Q: A tyrosine sits among the strands of LigA, a protein from Actinomycetes, with a small helical binder lying across it. What does this site want from a binder?

The target, possibly a single domain of LigA, is: MSDLYELQLSLDLPGSLPASDLALIRGHLSEGGDQAPETSDPLAEYPLLSARGPAHRIGGALVGELLPGPRGWALTVRQEVHPDEFDALRTLLTWLATRTTSVGTIGYVRFLESDVPDVLIATPDGIHRLPLRSGSPARHLLPGVEE

The starting minibinder, 75 residues long, is: SSKELEELLELLRRLAREEGKREFDILIETVEFMIENGMDADHILRFSYRALKGIEGVTEEDFQELIDIYKRFKQ

Modelled complex:
Amino acid sequence: MSDLYELQLSLDLPGSLPASDLALIRGHLSEGGDQAPETSDPLAEYPLLSARGPAHRIGGALVGELLPGPRGWALTVRQEVHPDEFDALRTLLTWLATRTTSVGTIGYVRFLESDVPDVLIATPDGIHRLPLRSGSPARHLLPGVEE
Amino acid sequence: SSKELEELLELLRRLAREEGKREFDILIETVEFMIENGMDADHILRFSYRALKGIEGVTEEDFQELIDIYKRFKQ
Repeated sequence: MSDLYELQLSLDLPGSLPASDLALIRGHLSEGGDQAPETSDPLAEYPLLSARGPAHRIGGALVGELLPGPRGWALTVRQEVHPDEFDALRTLLTWLATRTTSVGTIGYVRFLESDVPDVLIATPDGIHRLPLRSGSPARHLLPGVEE
Repeated sequence: SSKELEELLELLRRLAREEGKREFDILIETVEFMIENGMDADHILRFSYRALKGIEGVTEEDFQELIDIYKRFKQ
């Protein structure tokens, strides 16, 4: 029995995103390699998007990348997440939701024992989690999600 | 446009039948949810391309088919 979750994100960020915001995102992807970024910002404390997990449990390739594109930047994530990361992840996703140009569904989180994901919806207020079908067990991964 | 989204769903449904992996069913339902909620077709097509990269069994021909759908959408 596993208490592990799959996280999938796919969202765009504007080309005008400040360099400090890009650096924060790259830190979460662990693309900077050696870290030692100063960590006065609690949001930057731990890499949350580092493509962790064995791919066979996720059912696909592990991905954590921020690539340039015609609309600015494309953030793509597929990885496992542990429940003890949920508070920090909520904070990061709320921060992303206020910066993304991708209005609406930007991904999902799915209990690995379930075939029904909770979709992640970006709004100006932050991030909302909604079961794709109404029969899904409600999990309080992200505060403010109503079943 | 709705034509390209229909082509996308046909591709995904074919993959679901051929591969039998639940990941394709999850993607189809997510895309259907996005369409029903009026999301931008450009976003839906790009989301699907990125999501397919994470599913084993997708061939280069399948990716090229999706790329061709996206190119027609952009015209």

A: That tyrosine is the target's Tyr108, on a surface that mixes hydrophobic, polar and charged residues. The binder meets it mainly with helices 2 and 3. All structures and outcomes here are computed predictions, judged at the interface rather than measured.

Q: What happens if the binder's phenylalanine 33 goes to glutamine and alanine 51 to serine?

A: The predicted loss is large. Phe33, on helix 2, rests against the target's Val119, Ile121, Leu130 and Leu132, while the backbone of Ala51, on helix 3, hydrogen bonds to target Arg78. The mutant cannot be placed reliably. Polar glutamine probably suits that hydrophobic patch poorly, though the serine may share the blame.

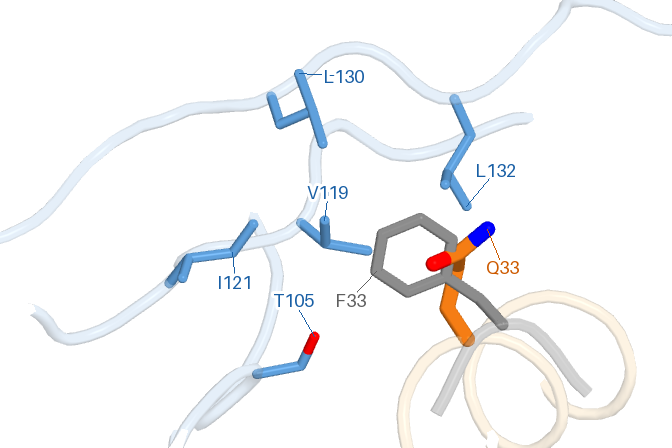
Phenylalanine 33 to glutamine, with the old side chain gray, the new one orange, and target residues including Val119, Ile121 and Leu130 blue. Here and below, any dashes link polar atoms that lie close in one sampled model; the text counts only contacts that most of the models share.

Q: What about aspartate 42 to glutamate with phenylalanine 47 to threonine?

A: Predicted binding is sharply reduced. On helix 3, Asp42 forms a salt bridge with target Arg71, and Phe47 lies over target Ser10, Ile106 and Gly107. No dependable arrangement emerges for the mutant. Threonine may be too small to replace the ring, but the two mutations' effects cannot be separated.

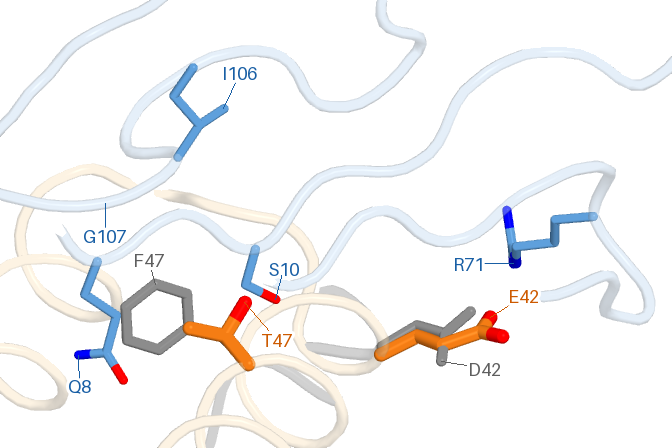
Phenylalanine 47 to threonine and aspartate 42 to glutamate, overlaid on the earlier pose near target Ser10, Arg71 and Ile106.

Q: And glutamate 29 to asparagine?

A: Predicted binding is essentially unchanged, so the starting design remains the running best. This helix 2 residue gives up a salt bridge with target Arg133 and only grazes Leu132, which suggests the bridge contributes little.

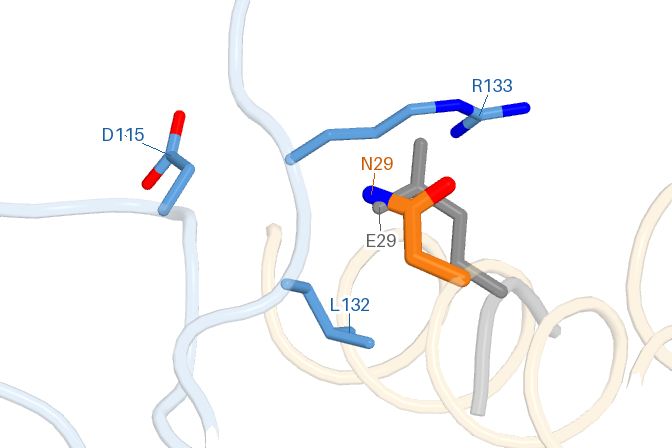
Glutamate 29 to asparagine, near target Asp115, Leu132 and Arg133.

Q: How does glycine 54 to arginine fare?

A: It is predicted to destabilize the complex severely. The backbone of Gly54, on helix 3, hydrogen bonds to the target's Ala61 backbone and to Arg78, whereas the mutant has no trustworthy bound position. So close an approach probably leaves no room for a long side chain, especially a positive one beside Arg78.

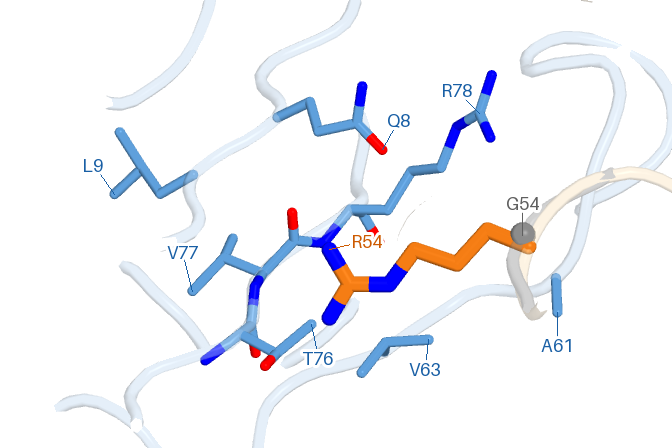
Glycine 54 to arginine, overlaid on the earlier pose near target Ala61, Val63 and Arg78.

Q: What of leucine 11 to phenylalanine with threonine 30 to isoleucine?

A: This mutant is predicted to bind better and becomes the running best. On helix 2, Thr30 only skims the target's Tyr108, Pro117 and Leu132, while Ile30 settles against Tyr108 and Pro117. Elsewhere, binder Arg46 gains contact with target Arg71, and binder Arg22 loses its hydrogen bond to the target's Leu112 backbone. Position 11, on helix 1, makes no lasting target contact either way. Better hydrophobic packing by isoleucine is a plausible reason, but neither mutation is tested alone.

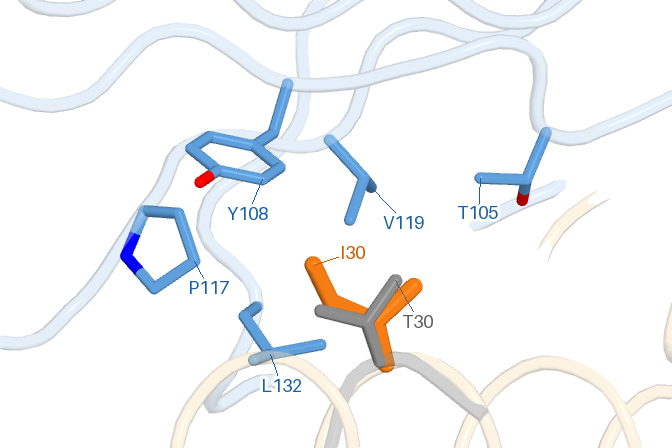
Threonine 30 to isoleucine, with target Tyr108, Pro117 and Val119.

Q: From there, what about arginine 22 to glutamine and isoleucine 26 to threonine?

A: Together they bring a large predicted loss. Both sit on helix 2. Arg22 forms a salt bridge with target Asp115, despite the like charge of nearby Arg110, and glutamine keeps only a packing contact with Asp115. Ile26 lies against target Tyr108, Arg110 and Pro117, and threonine no longer reaches Arg110. The missing charge pair and the smaller hydrophobic surface could both matter.

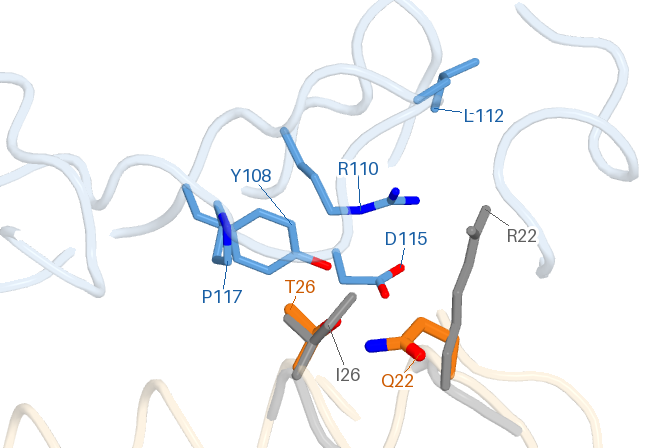
Isoleucine 26 to threonine and arginine 22 to glutamine, with target Tyr108, Arg110, Asp115 and Pro117.

Q: What does alanine 51 to valine do?

A: Predicted binding is improved, and Val51 joins Phe11 and Ile30 in the running best. Alanine hardly reaches target Gln8, while valine packs against it. The extra methyl groups seem to fill a small gap.

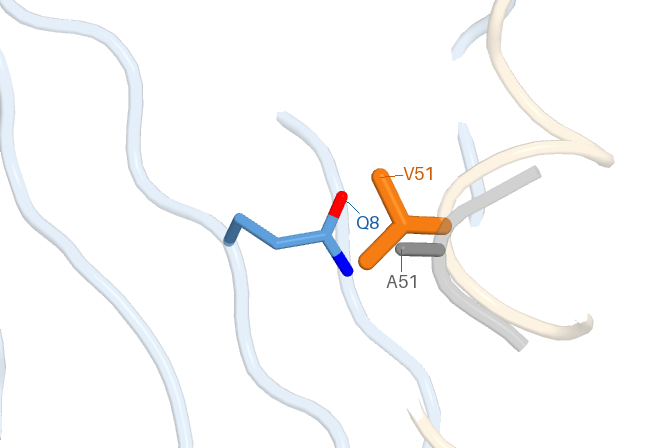
Alanine 51 to valine, beside target Gln8.

Q: And aspartate 42 to glutamate with valine 51 to glutamine?

A: The pair is predicted to bind far worse. The running best has Asp42 paired with target Arg71 and Val51 against target Gln8, but the mutant finds no reliable placement. Glutamine may be too long or too polar here. However, Glu42 also appears in an earlier large loss, so it could be responsible.

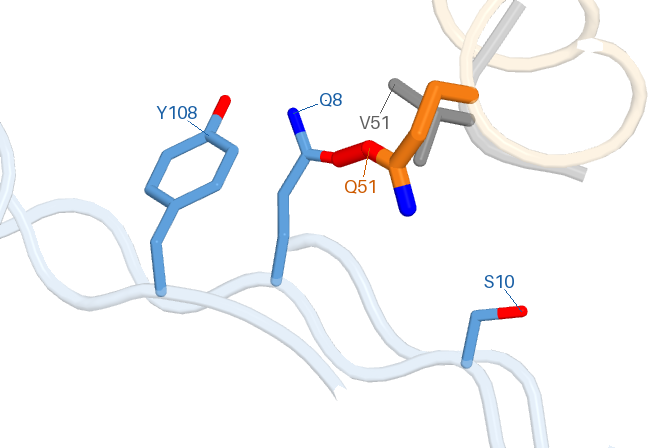
Valine 51 to glutamine, with target Gln8, Ser10 and Tyr108.

Q: How about methionine 39 to glutamate?

A: That gives a predicted gain, and Glu39 is carried forward. Met39, in the loop between helices 2 and 3, rests on target Gly104 and Thr105. Glutamate keeps those contacts and adds hydrogen bonds to both the backbone and side chain of Thr105, which binder Phe47 now touches too. Satisfying those polar groups probably explains the gain.

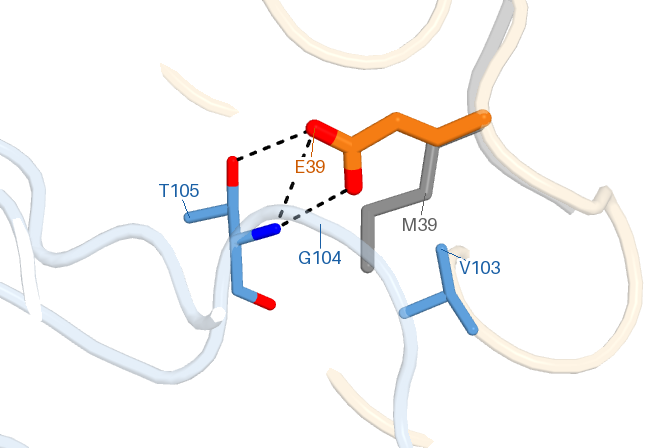
Methionine 39 to glutamate, with target Val103, Gly104 and Thr105.

Q: What if glutamate 39 then goes to glutamine?

A: There is no clear predicted change, and Glu39 stays. Glutamine packs less against target Thr105 but keeps the hydrogen bonds to it and the contact with Gly104. Hydrogen bonding therefore seems to matter more here than negative charge.

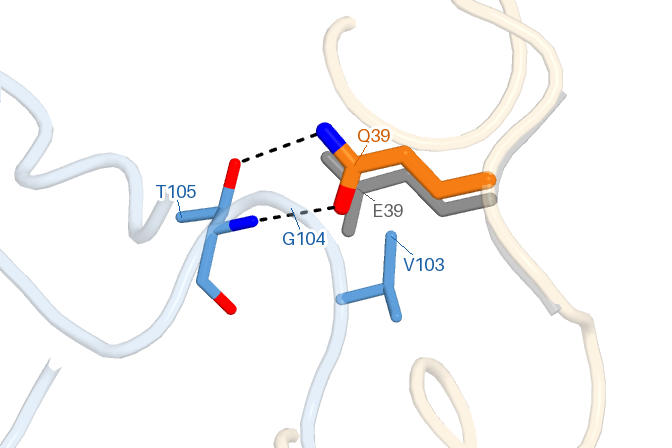
Glutamate 39 to glutamine, with target Val103, Gly104 and Thr105.

Q: What comes of glutamate 23 to lysine?

A: Predicted binding stays about level, so the mutation is not kept. Glu23, on helix 2, only brushes the target. Lysine forms a salt bridge with target Glu6 and a hydrogen bond to the Ile58 backbone, but approaches the positive Arg78 and Arg110. Binder Lys53 also loses its salt bridge with target Glu65, and the backbone hydrogen bonds to Arg78 rearrange. These changes may cancel.

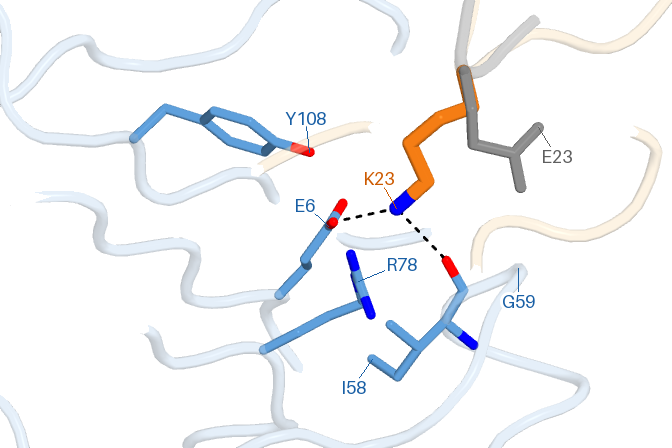
Glutamate 23 to lysine, with target Glu6, Ile58 and Arg78.

Q: And glutamate 29 to phenylalanine?

A: It is predicted to bind about as well, leaving the running best in place. In this design Glu29 only grazes target Leu132, while the ring lies against Pro117, Leu132 and Arg133. The contacts do not explain why that added packing brings no benefit.

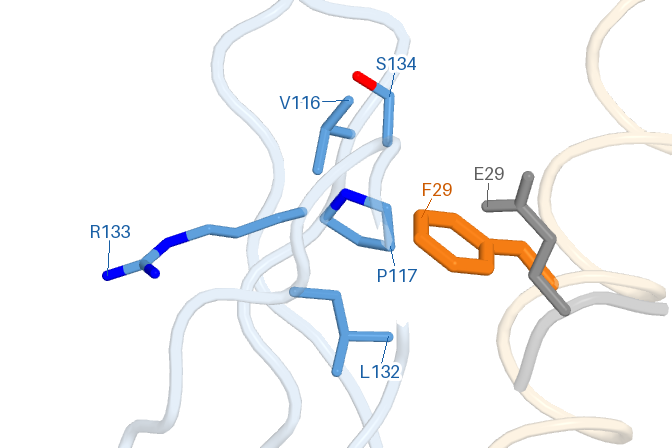
Glutamate 29 to phenylalanine, with target Pro117, Leu132 and Arg133.

Q: What about glutamate 29 to aspartate?

A: The prediction shows neither gain nor loss. The shorter acid keeps a faint contact with target Leu132 and brushes Ser134, so little changes at the interface.

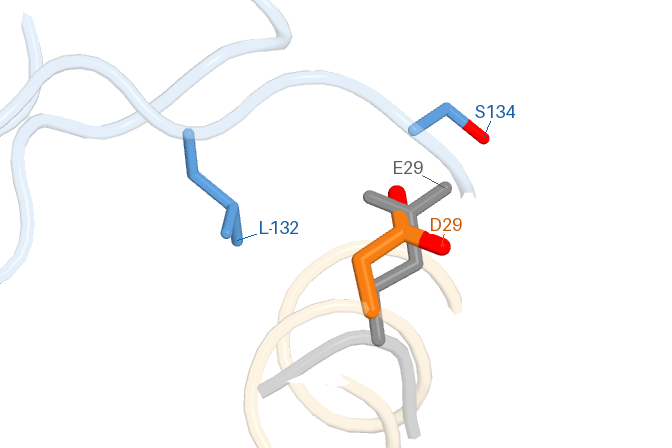
Glutamate 29 to aspartate, near target Leu132 and Ser134.

Q: How do arginine 46 to glutamate and phenylalanine 47 to proline fare?

A: They are predicted to destabilize the complex greatly. Arg46, on helix 3, pairs with target Asp12, and Phe47 covers target Ser10 and Thr105 through Gly107. Neither replacement holds a steady contact. The binder shifts, Ile30 leaves target Pro117, and binder Arg50 loses target Ser10 and Asp12. Glutamate may repel Asp12, and proline may distort the helix as well as removing the ring.

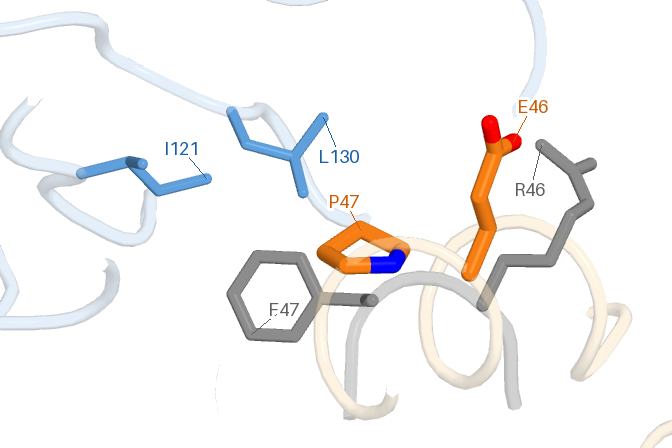
Phenylalanine 47 to proline and arginine 46 to glutamate, with the old binder overlaid on the new pose and target Ile121 and Leu130 shown.

Q: What does glutamate 29 to threonine do?

A: Predicted binding is much the same. Threonine, like glutamate, only skims target Leu132. Binder Ile26 picks up contact with target Tyr108, without evident benefit.

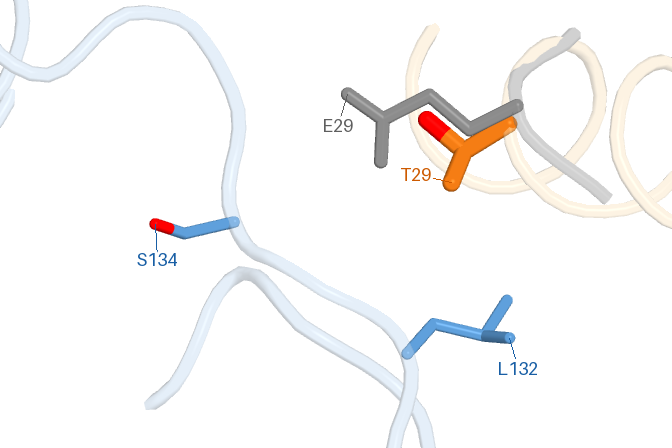
Glutamate 29 to threonine, near target Leu132 and Ser134.

Q: And methionine 34 to arginine with glutamate 56 to aspartate?

A: This mutant is predicted to bind much worse. On helix 2, Arg34 keeps methionine's contact with target Thr105 and adds a hydrogen bond to its backbone. But binder His43 loses its own bond to that backbone, and Phe47 loses contact with target Thr105 and Ile106. At loop position 56, the shorter aspartate largely withdraws from target Gly60. Arginine may gain its bond at its neighbours' expense, though either mutation could cause the loss.

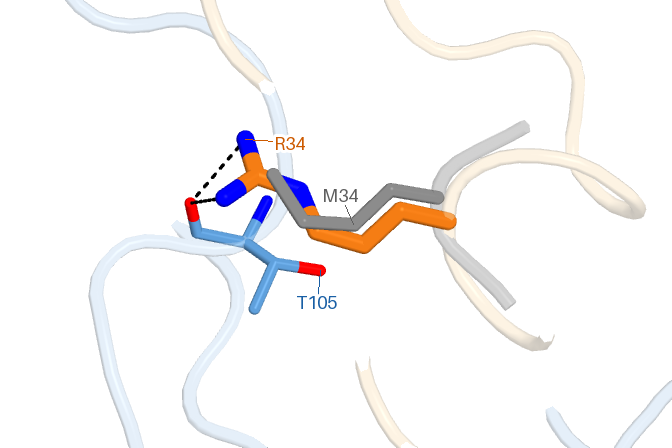
Methionine 34 to arginine, beside target Thr105.

Q: How about glutamate 29 to tryptophan?

A: Predicted binding is effectively unchanged, and Glu29 remains. Even this large ring only brushes target Asp115 and Leu132. Binder Ile26 gains contact with target Tyr108, while binder Arg22 loses its hydrogen bond to target Leu112, which is present again in the running best. Position 29 appears to sit on a tolerant rim.

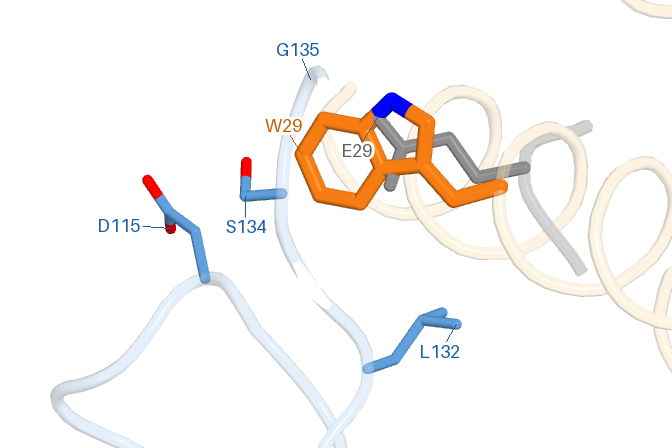
Glutamate 29 to tryptophan, near target Asp115, Leu132 and Ser134.

Q: What happens with phenylalanine 47 to asparagine?

A: Predicted binding is reduced, so Phe47 stays. Asparagine hydrogen bonds to target Ser10 but gives up the ring's packing across Ser10, Thr105, Ile106 and Gly107. New contacts from binder Glu23 to target Gly59 and binder Ile26 to target Tyr108 do not compensate. This single mutation suggests that broad coverage matters here, which also fits the mutants carrying threonine or proline.

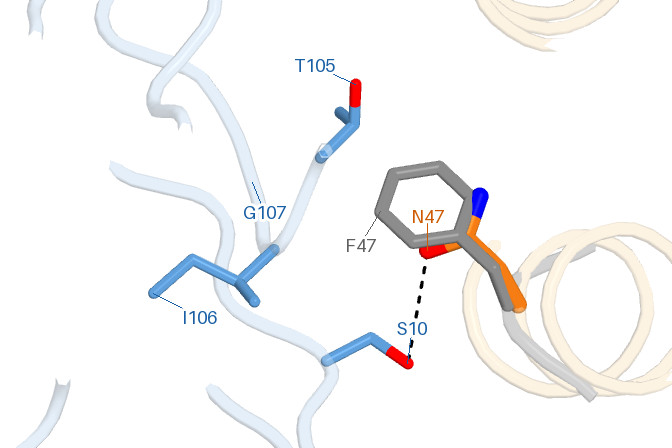
Phenylalanine 47 to asparagine, with target Ser10, Thr105, Ile106 and Gly107.

Q: Which design comes out best overall?

A: It combines leucine 11 to phenylalanine, threonine 30 to isoleucine, methionine 39 to glutamate and alanine 51 to valine, and is predicted to bind far better than the start, with a confidently modelled interface.

Its sequence is: SSKELEELLEFLRRLAREEGKREFDILIEIVEFMIENGEDADHILRFSYRVLKGIEGVTEEDFQELIDIYKRFKQ

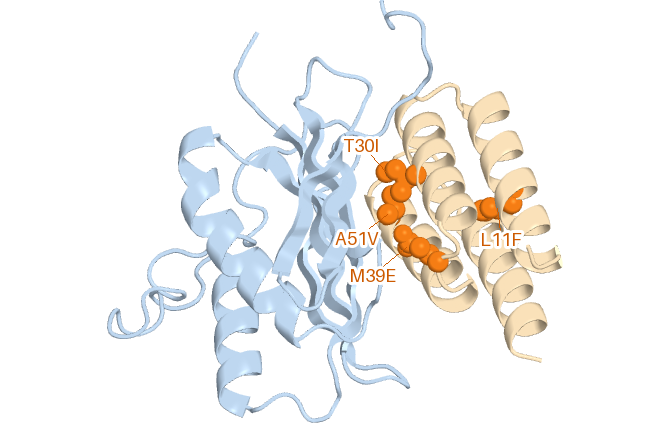
The whole final complex, with the target pale blue, the binder pale orange and the side chains that differ from the start as orange spheres.

Q: So what does this target want from a binder?

A: The predictions favor a hydrophobic face on helix 2, with Ile26 and Ile30 around the target's Tyr108 and Pro117, and Phe33 on the patch formed by Val119, Ile121, Leu130 and Leu132. On helix 3 they favor a broad ring at 47, a compact hydrophobic side chain at 51, and glycine at 54, where the backbones meet. Position 39 does well with glutamate or glutamine hydrogen bonding to target Thr105, alongside binder Met34 and His43. The favored design also pairs binder Arg22 with target Asp115, Arg46 and Arg50 with target Asp12, and Lys53 with target Glu65, though none of these bridges is tested in isolation.

The predictions argue against arginine at 54 and a small polar residue at 47. Less certainly, because the mutations come in pairs, they disfavor polar replacements on the hydrophobic face, removing the arginines at 22 and 46, lengthening Asp42 and crowding target Thr105. Position 29 accepts varied side chains without a predicted gain, so an added contact does not by itself make a better design.